Scientist: The target is a BMC domain-containing protein from the Terrabacteria group: MKPQQHALGMIETKGVAGLVAAADAAAKTADVRVTLYEKADAGLVTIYVLGEVAAVKASVDAGGEAARQVGQLLATHVIPRPDASLWNMLEKLMPPE

The starting design is an 85-residue minibinder: SKLSPEEREKFIEKAVEAVVAIMTELGLEEYKDYIRKLIYAAEKNIDEEEIKEDKEFFEALLDKLSPRTRKYVEEYIKIMEKIAQ

A model of the two together, with the target as the first chain:
């Protein structure tokens, strides 16, 4: 993965339907990698979306809207050029490909 | 609420089977232990209104699923119907 060329998208949801809705829509909308992170707070999930900035924006918009339609969207964010320290932290928390 | 511990465990088991099947189609099978943990947290105190809303979502999803995954989701829908009565 080349962090300098990739954007990072985040979709924070609650509940099982929100997780499924956001992950399904984000994965199917654009050429991105979708992954999950365990949150400290119970029942909350951050879905991470990685790829080129335009693809990440499209996938986060679609995933966020899907989660909103089931009433379980909490937040969305896109970081077009994440700092290297953020990528180092995420690599430690992500399972291997 | 009105679920016995045994009924709650079966409900959660069906939820896990359905969600893991869906996530496997998305290429996220490596997260199944994490998904189980999330479902336990989310379903631990779920109420009847939430079950009805979730049921509607999963019913709408059925036509988009492979036959194998659809079977798991249909089983989950059946137990949600039973509980919501």
């Amino acid at each position: 993965m080349k962090p300098q060329q990739h954007a990072l998208g985040m979709i924070e949801t609650k509940g099982v339907a929100g997780l499924v809705a956001a992950a399904d829509a984000a994965a199917k909308t654009a050429d991105v990698r979708v992954t999950l992170y365990e949150k400290a707070d119970a029942g909350l999930v951050t879905i991470y979306v990685l790829g080129e900035v335009a693809a990440v924006k499209a996938s986060v918009d679609a995933g966020g809207e899907a989660a909103r339609q089931v009433g379980q969207l909490l937040a969305t964010h896109v970081i077009p050029r994440p700092d290297a320290s953020l990528w180092n932290m995420l690599e430690k928390l992500m399972p291997p490909e | 609420s009105k679920l016995s511990p045994e009924e709650r465990e079966k409900f959660i088991e069906k939820a896990v089977e359905a969600v893991v099947a869906i996530m496997t189609e998305l290429g996220l099978e490596e997260y199944k232990d994490y998904i189980r943990k999330l479902i336990y947290a989310a379903e631990k105190n779920i109420d009847e209104e939430e079950i009805k809303e979730d049921k509607e979502f999963f019913e709408a999803l059925l036509d988009k699923l492979s036959p194998r995954t659809r079977k798991y989701v249909e089983e989950y829908i059946k137990i949600m119907e039973k509980i919501a009565q």

How does it sit?

Colleague: Its first and third helices cover a largely hydrophobic target helix around Val16, Val20 and Ala23. A loop and its second helix follow the target's stretch from Val34 to Glu38. All structures and binding outcomes here are computational estimates, and none has been measured.

Scientist: The first round makes Leu28→Phe + Glu53→Lys + Asp63→Pro in the binder. What happens?

Colleague: Affinity is expected to stay about the same. Leu28, in the loop, rests on target Val34, and the larger Phe also reaches target Ala23 and Leu36. Positions 53 and 63, in the third helix, hold no lasting contact. Proline can disrupt a helix and might offset the extra packing. The start remains the working design.

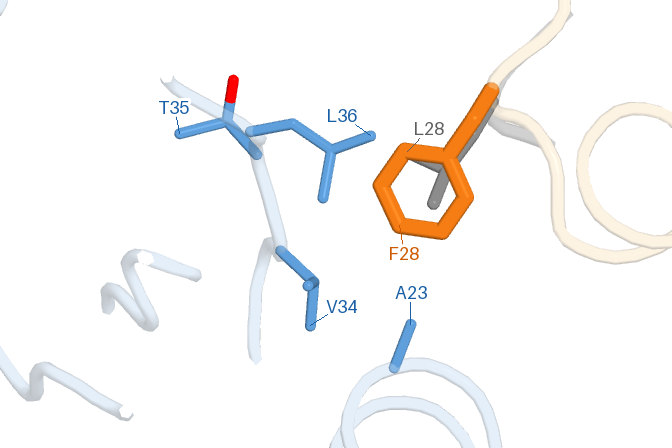
Leu28→Phe near target Ala23, Val34 and Leu36, with the old side chain gray, the new one orange and target residues blue. In every panel, a dashed line is a polar contact in that particular model; the discussion ignores those that don't recur across predictions.

Scientist: What about Lys14→Ala + Leu26→Ile + Tyr34→Lys?

Colleague: Predicted affinity hardly moves, so nothing is kept. Ile26 retains target Asp24 but leaves Ala23. Lys34 gives up the tyrosine's contacts with target Tyr37 and Glu38, and its backbone hydrogen bond goes to target Leu36 instead of Tyr37. Position 14 stays off the interface.

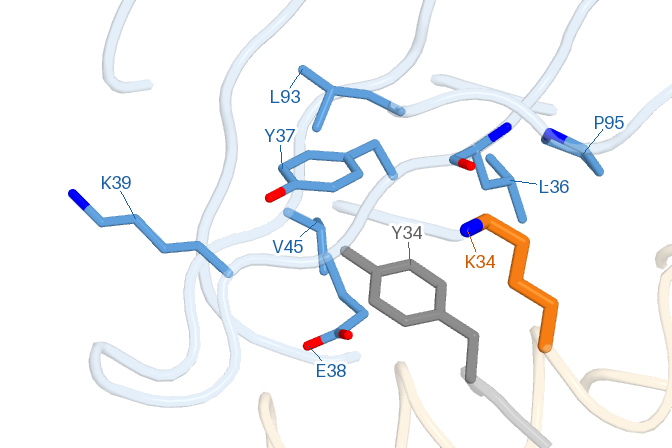
Tyr34→Lys beside target Leu36, Tyr37 and Glu38.

Scientist: And Leu28→Glu + Lys37→Tyr + Ala41→Met?

Colleague: These are expected to reduce affinity sharply, and the complex cannot be modelled reliably. Previously Leu28 met target Val34, Lys37 met target Glu38, and Ala41 grazed target Gly43. A charge against valine is a plausible problem, though any of the substitutions could contribute.

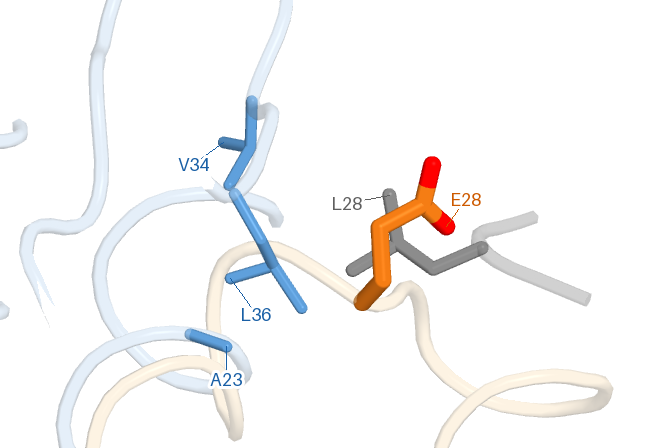
Leu28→Glu laid onto the earlier design's pose, near target Ala23, Val34 and Leu36.

Scientist: How does Tyr34→Leu + Leu38→Met + Phe57→Trp fare?

Colleague: The set is expected to reduce affinity. Leu34 keeps its packing but cannot supply the hydrogen bond to target Tyr37. Met38 extends beyond target Val45 to Val16 and Leu19. Trp57 covers the same target residues as Phe, while its neighbor Phe58 loses target Val20, perhaps through crowding.

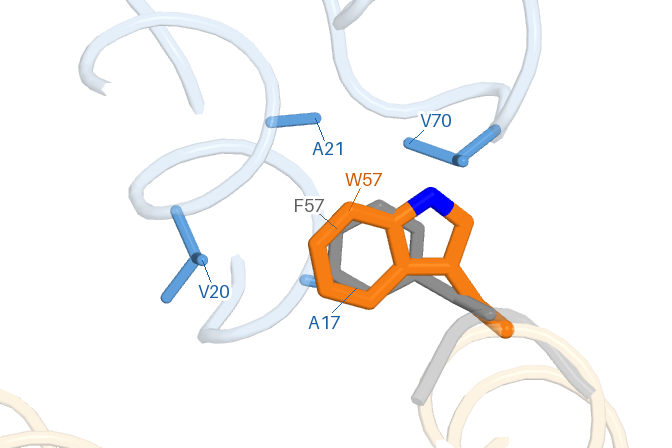
Phe57→Trp against target Ala17, Val20, Ala21 and Val70.

Scientist: Next comes Arg8→Phe + Met23→Phe + Leu26→Pro + Tyr34→Val.

Colleague: A large drop in affinity is expected, with no trustworthy binding arrangement. Arg8 had no stable contact, but Met23 and Leu26 lay along the target helix, and Tyr34 bonded to the target backbone. Proline may distort the binder's first helix, although its effect isn't isolated.

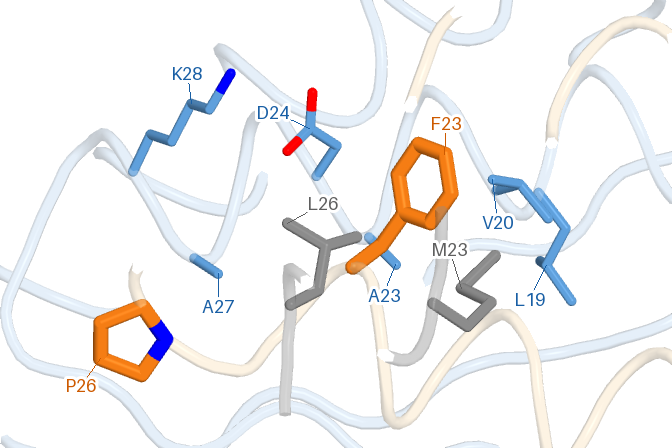
Met23→Phe and Leu26→Pro near target Leu19, Val20, Ala23 and Asp24.

Scientist: What does Leu26→Lys + Tyr34→His + Ile39→Trp do?

Colleague: It is expected to reduce affinity, despite a salt bridge from Lys26 to target Asp24. His34 bonds to the target's Leu36 backbone, leaving Tyr37 and Glu38, and Trp39 adds target Leu19 to Val16. Meanwhile Met23 loses target Leu19 and Val20, and Tyr31 its hydrogen bond to target Thr35. The bulky tryptophan may displace existing packing.

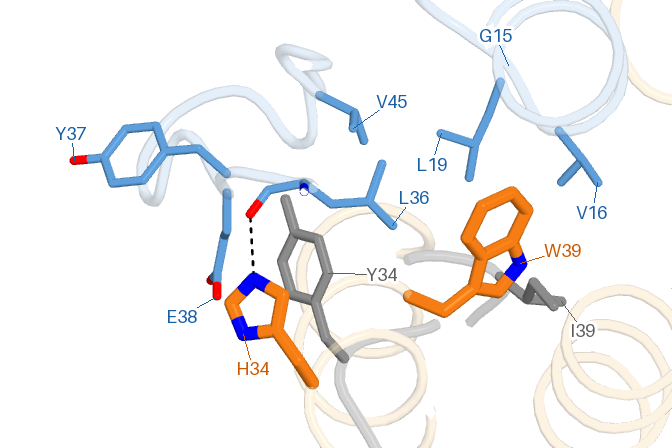
Tyr34→His and Ile39→Trp near target Val16, Leu19 and Leu36.

Scientist: Then Lys32→Glu + Ala41→Glu + Ala42→Val + Glu53→Lys?

Colleague: This combination is expected to enhance affinity and becomes the working design. In the second helix, Glu41 brushes target Ala40 as well as Gly43, and Val42 brushes target Gly43 as well as Gly15 and Val16. Positions 32 and 53 hold no lasting contact, and Asp54 loses its hydrogen bond to target Gln72. Valine may fill space beside the glycines, but such faint contacts don't really explain the gain.

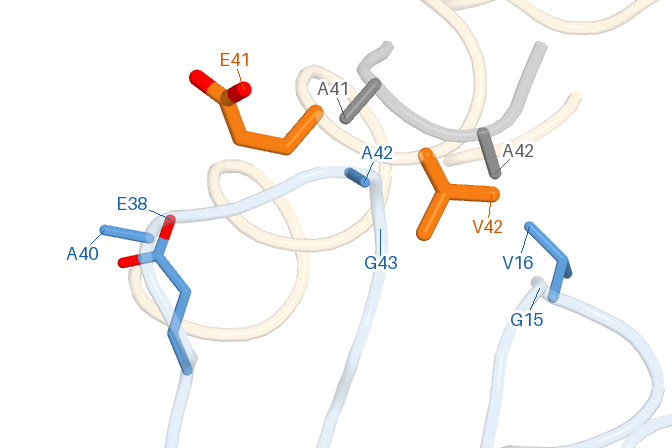
Ala42→Val and Ala41→Glu near target Gly15, Val16, Ala40 and Gly43.

Scientist: From there, what about Val19→Ala + Met23→Phe?

Colleague: Lower affinity is expected. Ala19 no longer reaches target Val20. Phe23 keeps methionine's partners, target Leu19, Val20 and Ala23, and adds Leu36. The shorter side chain may leave a gap, or the rigid ring may fit less comfortably than flexible methionine.

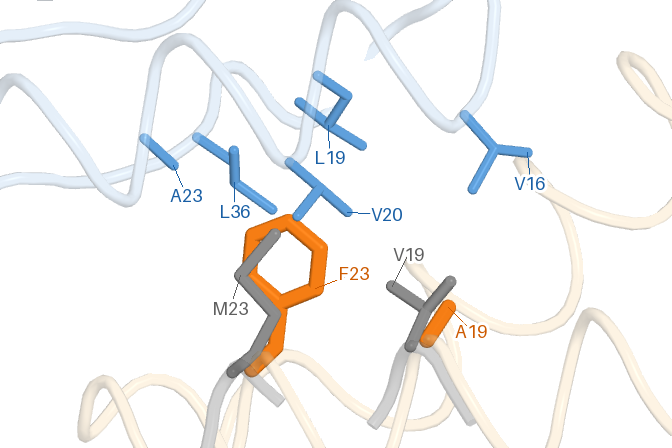
Met23→Phe and Val19→Ala near target Leu19, Val20, Ala23 and Leu36.

Scientist: And Tyr31→Phe + Glu50→Ile?

Colleague: That pair is also expected to reduce affinity. Phe31 stays on target Thr35 and Leu36 but loses Pro95, and Met23 comes off target Val20. In the third helix, Ile50 skims target Gln72, whereas Glu skimmed Lys14. Removing an acid near that lysine could cost something, as could the loosened packing.

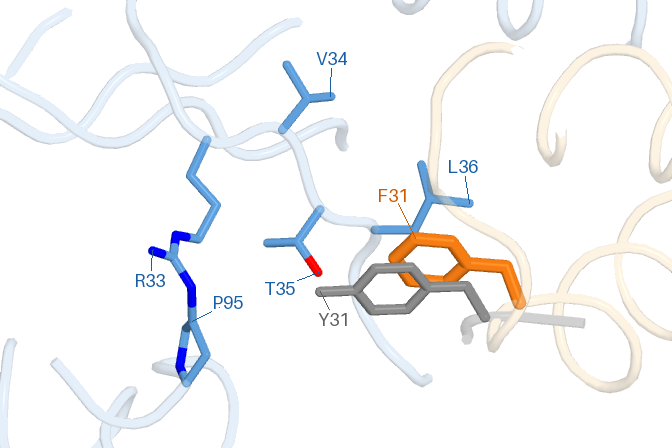
Tyr31→Phe near target Thr35, Leu36 and Pro95.

Scientist: What follows from Ile35→Leu + Leu38→Gln + Glu50→Phe + Asp54→Ser?

Colleague: Affinity is expected to fall steeply. There are new contacts: Leu35 with target Leu36, Phe50 with target Gly15 and Gln72, and a hydrogen bond from Ser54 to that glutamine. However, Gln38 only grazes target Val45, which leucine packed against, and Leu28 loses target Val34. A polar amide may suit that hydrophobic spot poorly.

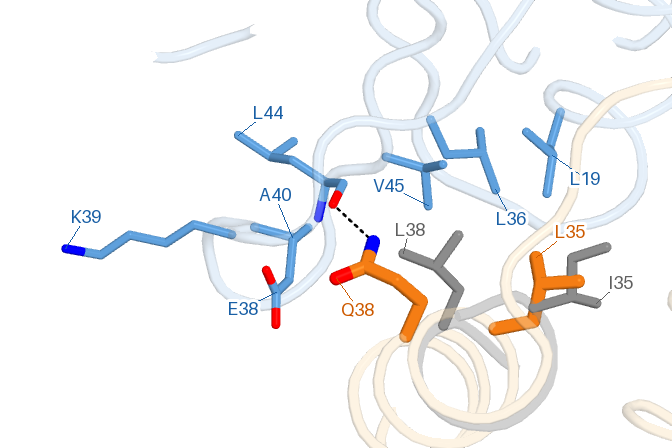
Leu38→Gln and Ile35→Leu near target Leu36, Leu44 and Val45.

Scientist: Some earlier substitutions return together: Leu26→Ile + Leu28→Phe + Tyr34→Lys.

Colleague: They are expected to enhance affinity, and all join the working design. Ile26 again keeps target Asp24 and leaves Ala23, which Phe28 now covers along with Ala27 and Val34. Tyr34 had no persistent contact by this stage, whereas Lys34 hydrogen-bonds to the target's Leu36 backbone and lies against Glu38, a suitable neighbor for a positive charge. Each appeared earlier in a neutral set, so context seems to matter.

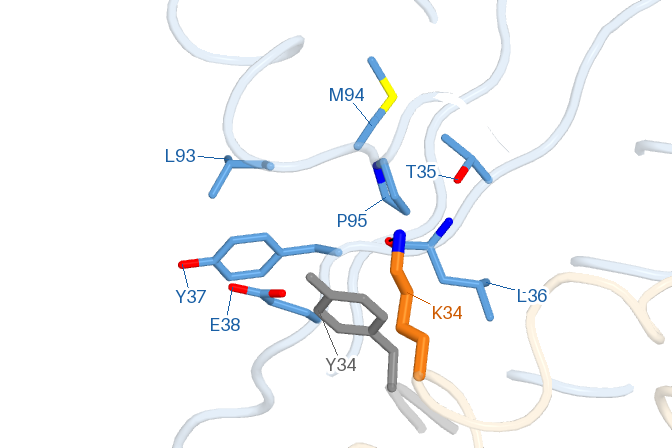
Tyr34→Lys near target Leu36, Glu38 and Leu93.

Scientist: How about Lys37→Arg + Ile39→Val?

Colleague: Higher affinity is expected, so both are carried forward. Neither residue at 37 holds a stable contact, and Val39 meets target Val16 just as isoleucine did. The smaller side chain might let the second helix settle better, but the contacts leave the gain unexplained.

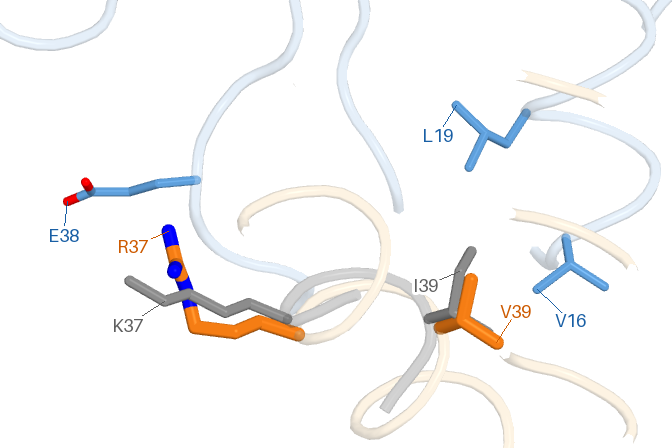
Ile39→Val and Lys37→Arg near target Val16, Leu19 and Glu38.

Scientist: And Glu59→Lys + Ala60→Lys?

Colleague: Affinity is expected to be essentially unchanged, and the working design stands. Neither third-helix position engages the target before or after, which probably explains why the added positive charge matters little.

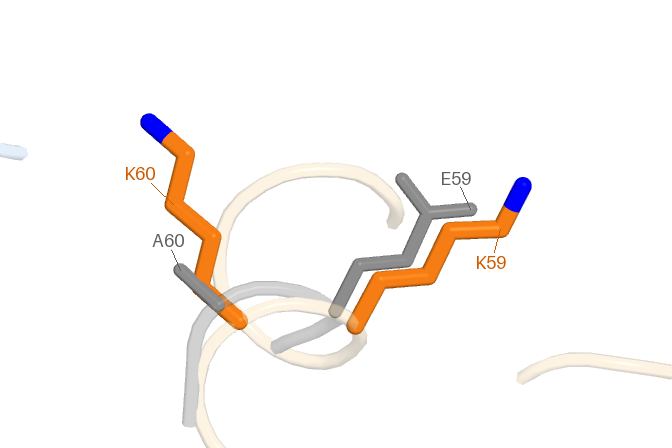
Glu59→Lys and Ala60→Lys, with no target residue close enough to draw.

Scientist: What happens with Arg8→Leu + Tyr31→Ser?

Colleague: The pair is expected to reduce affinity. Tyr31 hydrogen-bonds to target Thr35 and the Val34 backbone, and rests against Thr35 and Pro95. Serine, apparently too short, loses all of that, although binder Glu30 picks up a bond to Thr35. Position 8 stays off the interface, making the lost tyrosine the likelier cause.

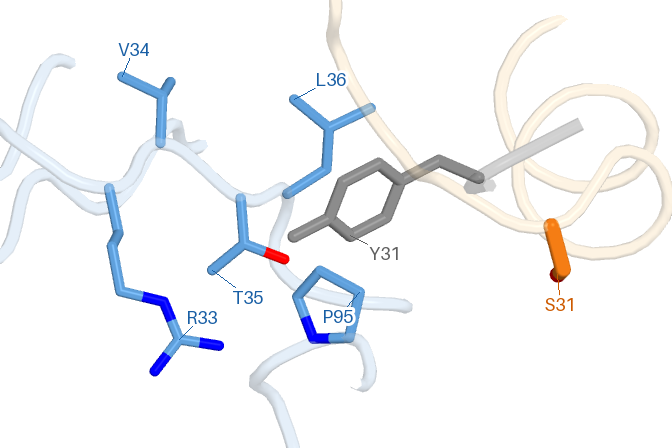
Tyr31→Ser near target Val34, Thr35 and Pro95.

Scientist: Next is Val19→Leu + Glu41→Gln + Glu50→Asp + Phe58→Gly.

Colleague: Expected affinity drops greatly. Leu19 adds target Val20, Gln41 still skims target Ala40, and Asp50 preserves the salt bridge that Glu50 now makes with target Lys14. But Gly58 abandons target Val16, as do Val39 and Glu43, and Met23 loses target Leu19. Replacing a ring with glycine probably opens a cavity and loosens the third helix.

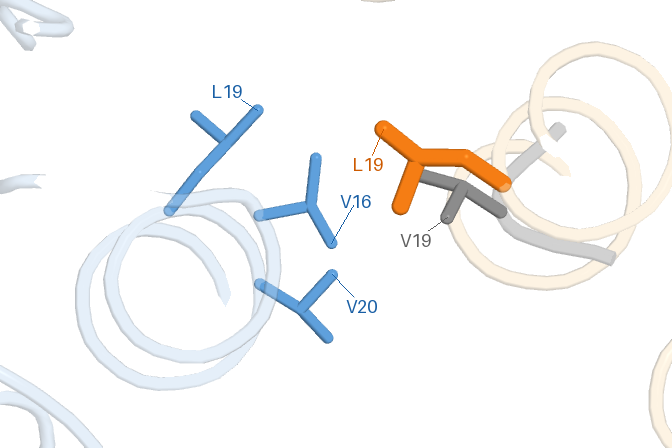
Val19→Leu near target Val16, Leu19 and Val20.

Scientist: What about Phe28→Leu + Tyr31→Phe + Lys34→Arg + Ile35→Leu?

Colleague: These are expected to reduce affinity. Leu28 retains target Val34 but loses Ala23 and Ala27, and Phe31 keeps its packing without the hydrogen bonds. Arg34 preserves lysine's bonds to the target's Leu36 and Leu93 backbones, and Leu35 sits more firmly on target Leu36. The losses in the binder's loop seem to outweigh the gains, which include a salt bridge from Arg37 to target Glu38.

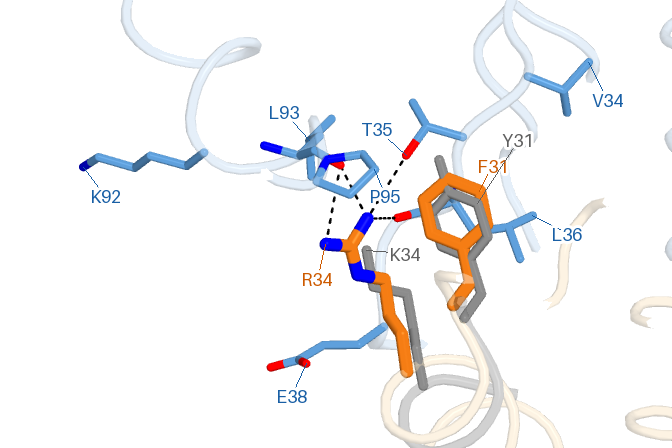
Lys34→Arg and Tyr31→Phe near target Thr35, Leu36, Glu38 and Leu93.

Scientist: And Met23→Ala + Glu41→Ile + Glu43→Phe?

Colleague: A severe loss of affinity is expected, with no dependable model of the complex. Met23 had covered target Leu19 and Val20, Glu41 grazed target Ala40, and Glu43 lay against target Val16. Alanine may hollow out the interface while the larger hydrophobic residues crowd its edge, but these effects can't be separated.

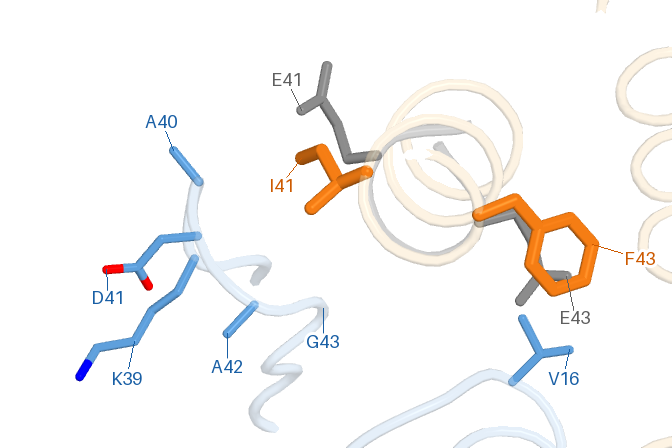
Glu41→Ile and Glu43→Phe near target Val16, Ala40 and Gly43.

Scientist: How does Tyr31→Leu + Leu38→Ala + Leu61→Ile compare?

Colleague: Little change in affinity is expected, and it isn't adopted. Leu31 keeps only its packing against target Thr35, Ala38 trades target Leu36, Lys39 and Ala40 for Val45, and Ile61 loses a faint touch on target Val20. New hydrogen bonds, from Glu50 to target Gln72 and Lys53 to the target's Gly71 backbone, may compensate. Tyr31 therefore doesn't appear indispensable.

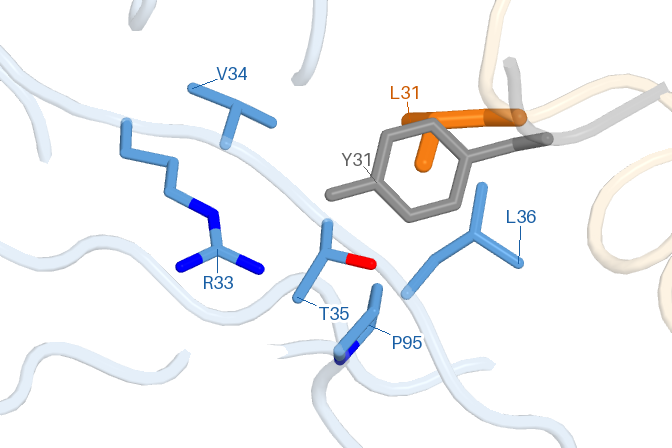
Tyr31→Leu near target Val34, Thr35 and Pro95.

Scientist: What does Asp47→Thr + Leu61→Lys do?

Colleague: Predicted affinity stays level, so the working design is unchanged. Loop position 47 holds no lasting contact either way. Lys61 lies more fully against target Val20 than leucine did, presumably using the hydrocarbon part of its side chain, without evident benefit.

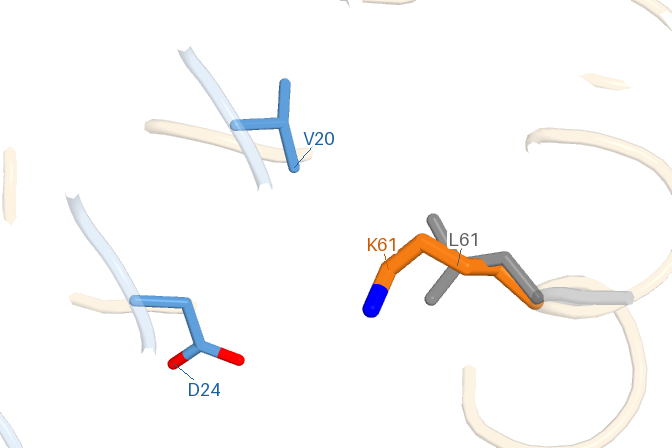
Leu61→Lys near target Val20 and Asp24.

Scientist: Which design comes out best overall?

Colleague: The working design from round twelve, with a confidently modelled interface and far higher expected affinity than the start. It carries Leu26→Ile + Leu28→Phe + Lys32→Glu + Tyr34→Lys + Lys37→Arg + Ile39→Val + Ala41→Glu + Ala42→Val + Glu53→Lys.

Its sequence is: SKLSPEEREKFIEKAVEAVVAIMTEIGFEEYEDKIRRLVYEVEKNIDEEEIKKDKEFFEALLDKLSPRTRKYVEEYIKIMEKIAQ

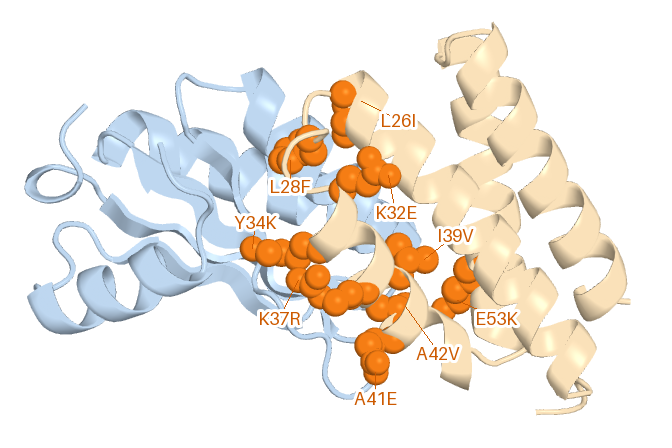
The whole final complex, target pale blue and binder pale orange, with side chains that differ from the start as orange spheres.

Scientist: So what does this target want from a binder?

Colleague: The predictions favor close hydrophobic cover of the target helix. Binder Val19, Val39, Val42 and Phe58 surround target Val16, while Ile22, Met23 and Phe57 cover target Val20. Phe28 bridges from target Ala23 and Ala27 to Val34.

Beside that patch, they favor side chains that both pack and hydrogen-bond: Tyr31 at target Val34 and Thr35, and Lys34 at the target's Leu36 and Leu93 backbones. Nonpolar Leu38 and an acid at 50, facing target Lys14, complete the arrangement.

They disfavor sets that shrink binder positions 19, 23 or 58, put tryptophan at 39 or 57, or introduce Pro26, Glu28, Ser31 or Gln38. Because the substitutions came in groups, these are tendencies, and extra contacts often fail to raise predicted affinity when existing ones are lost.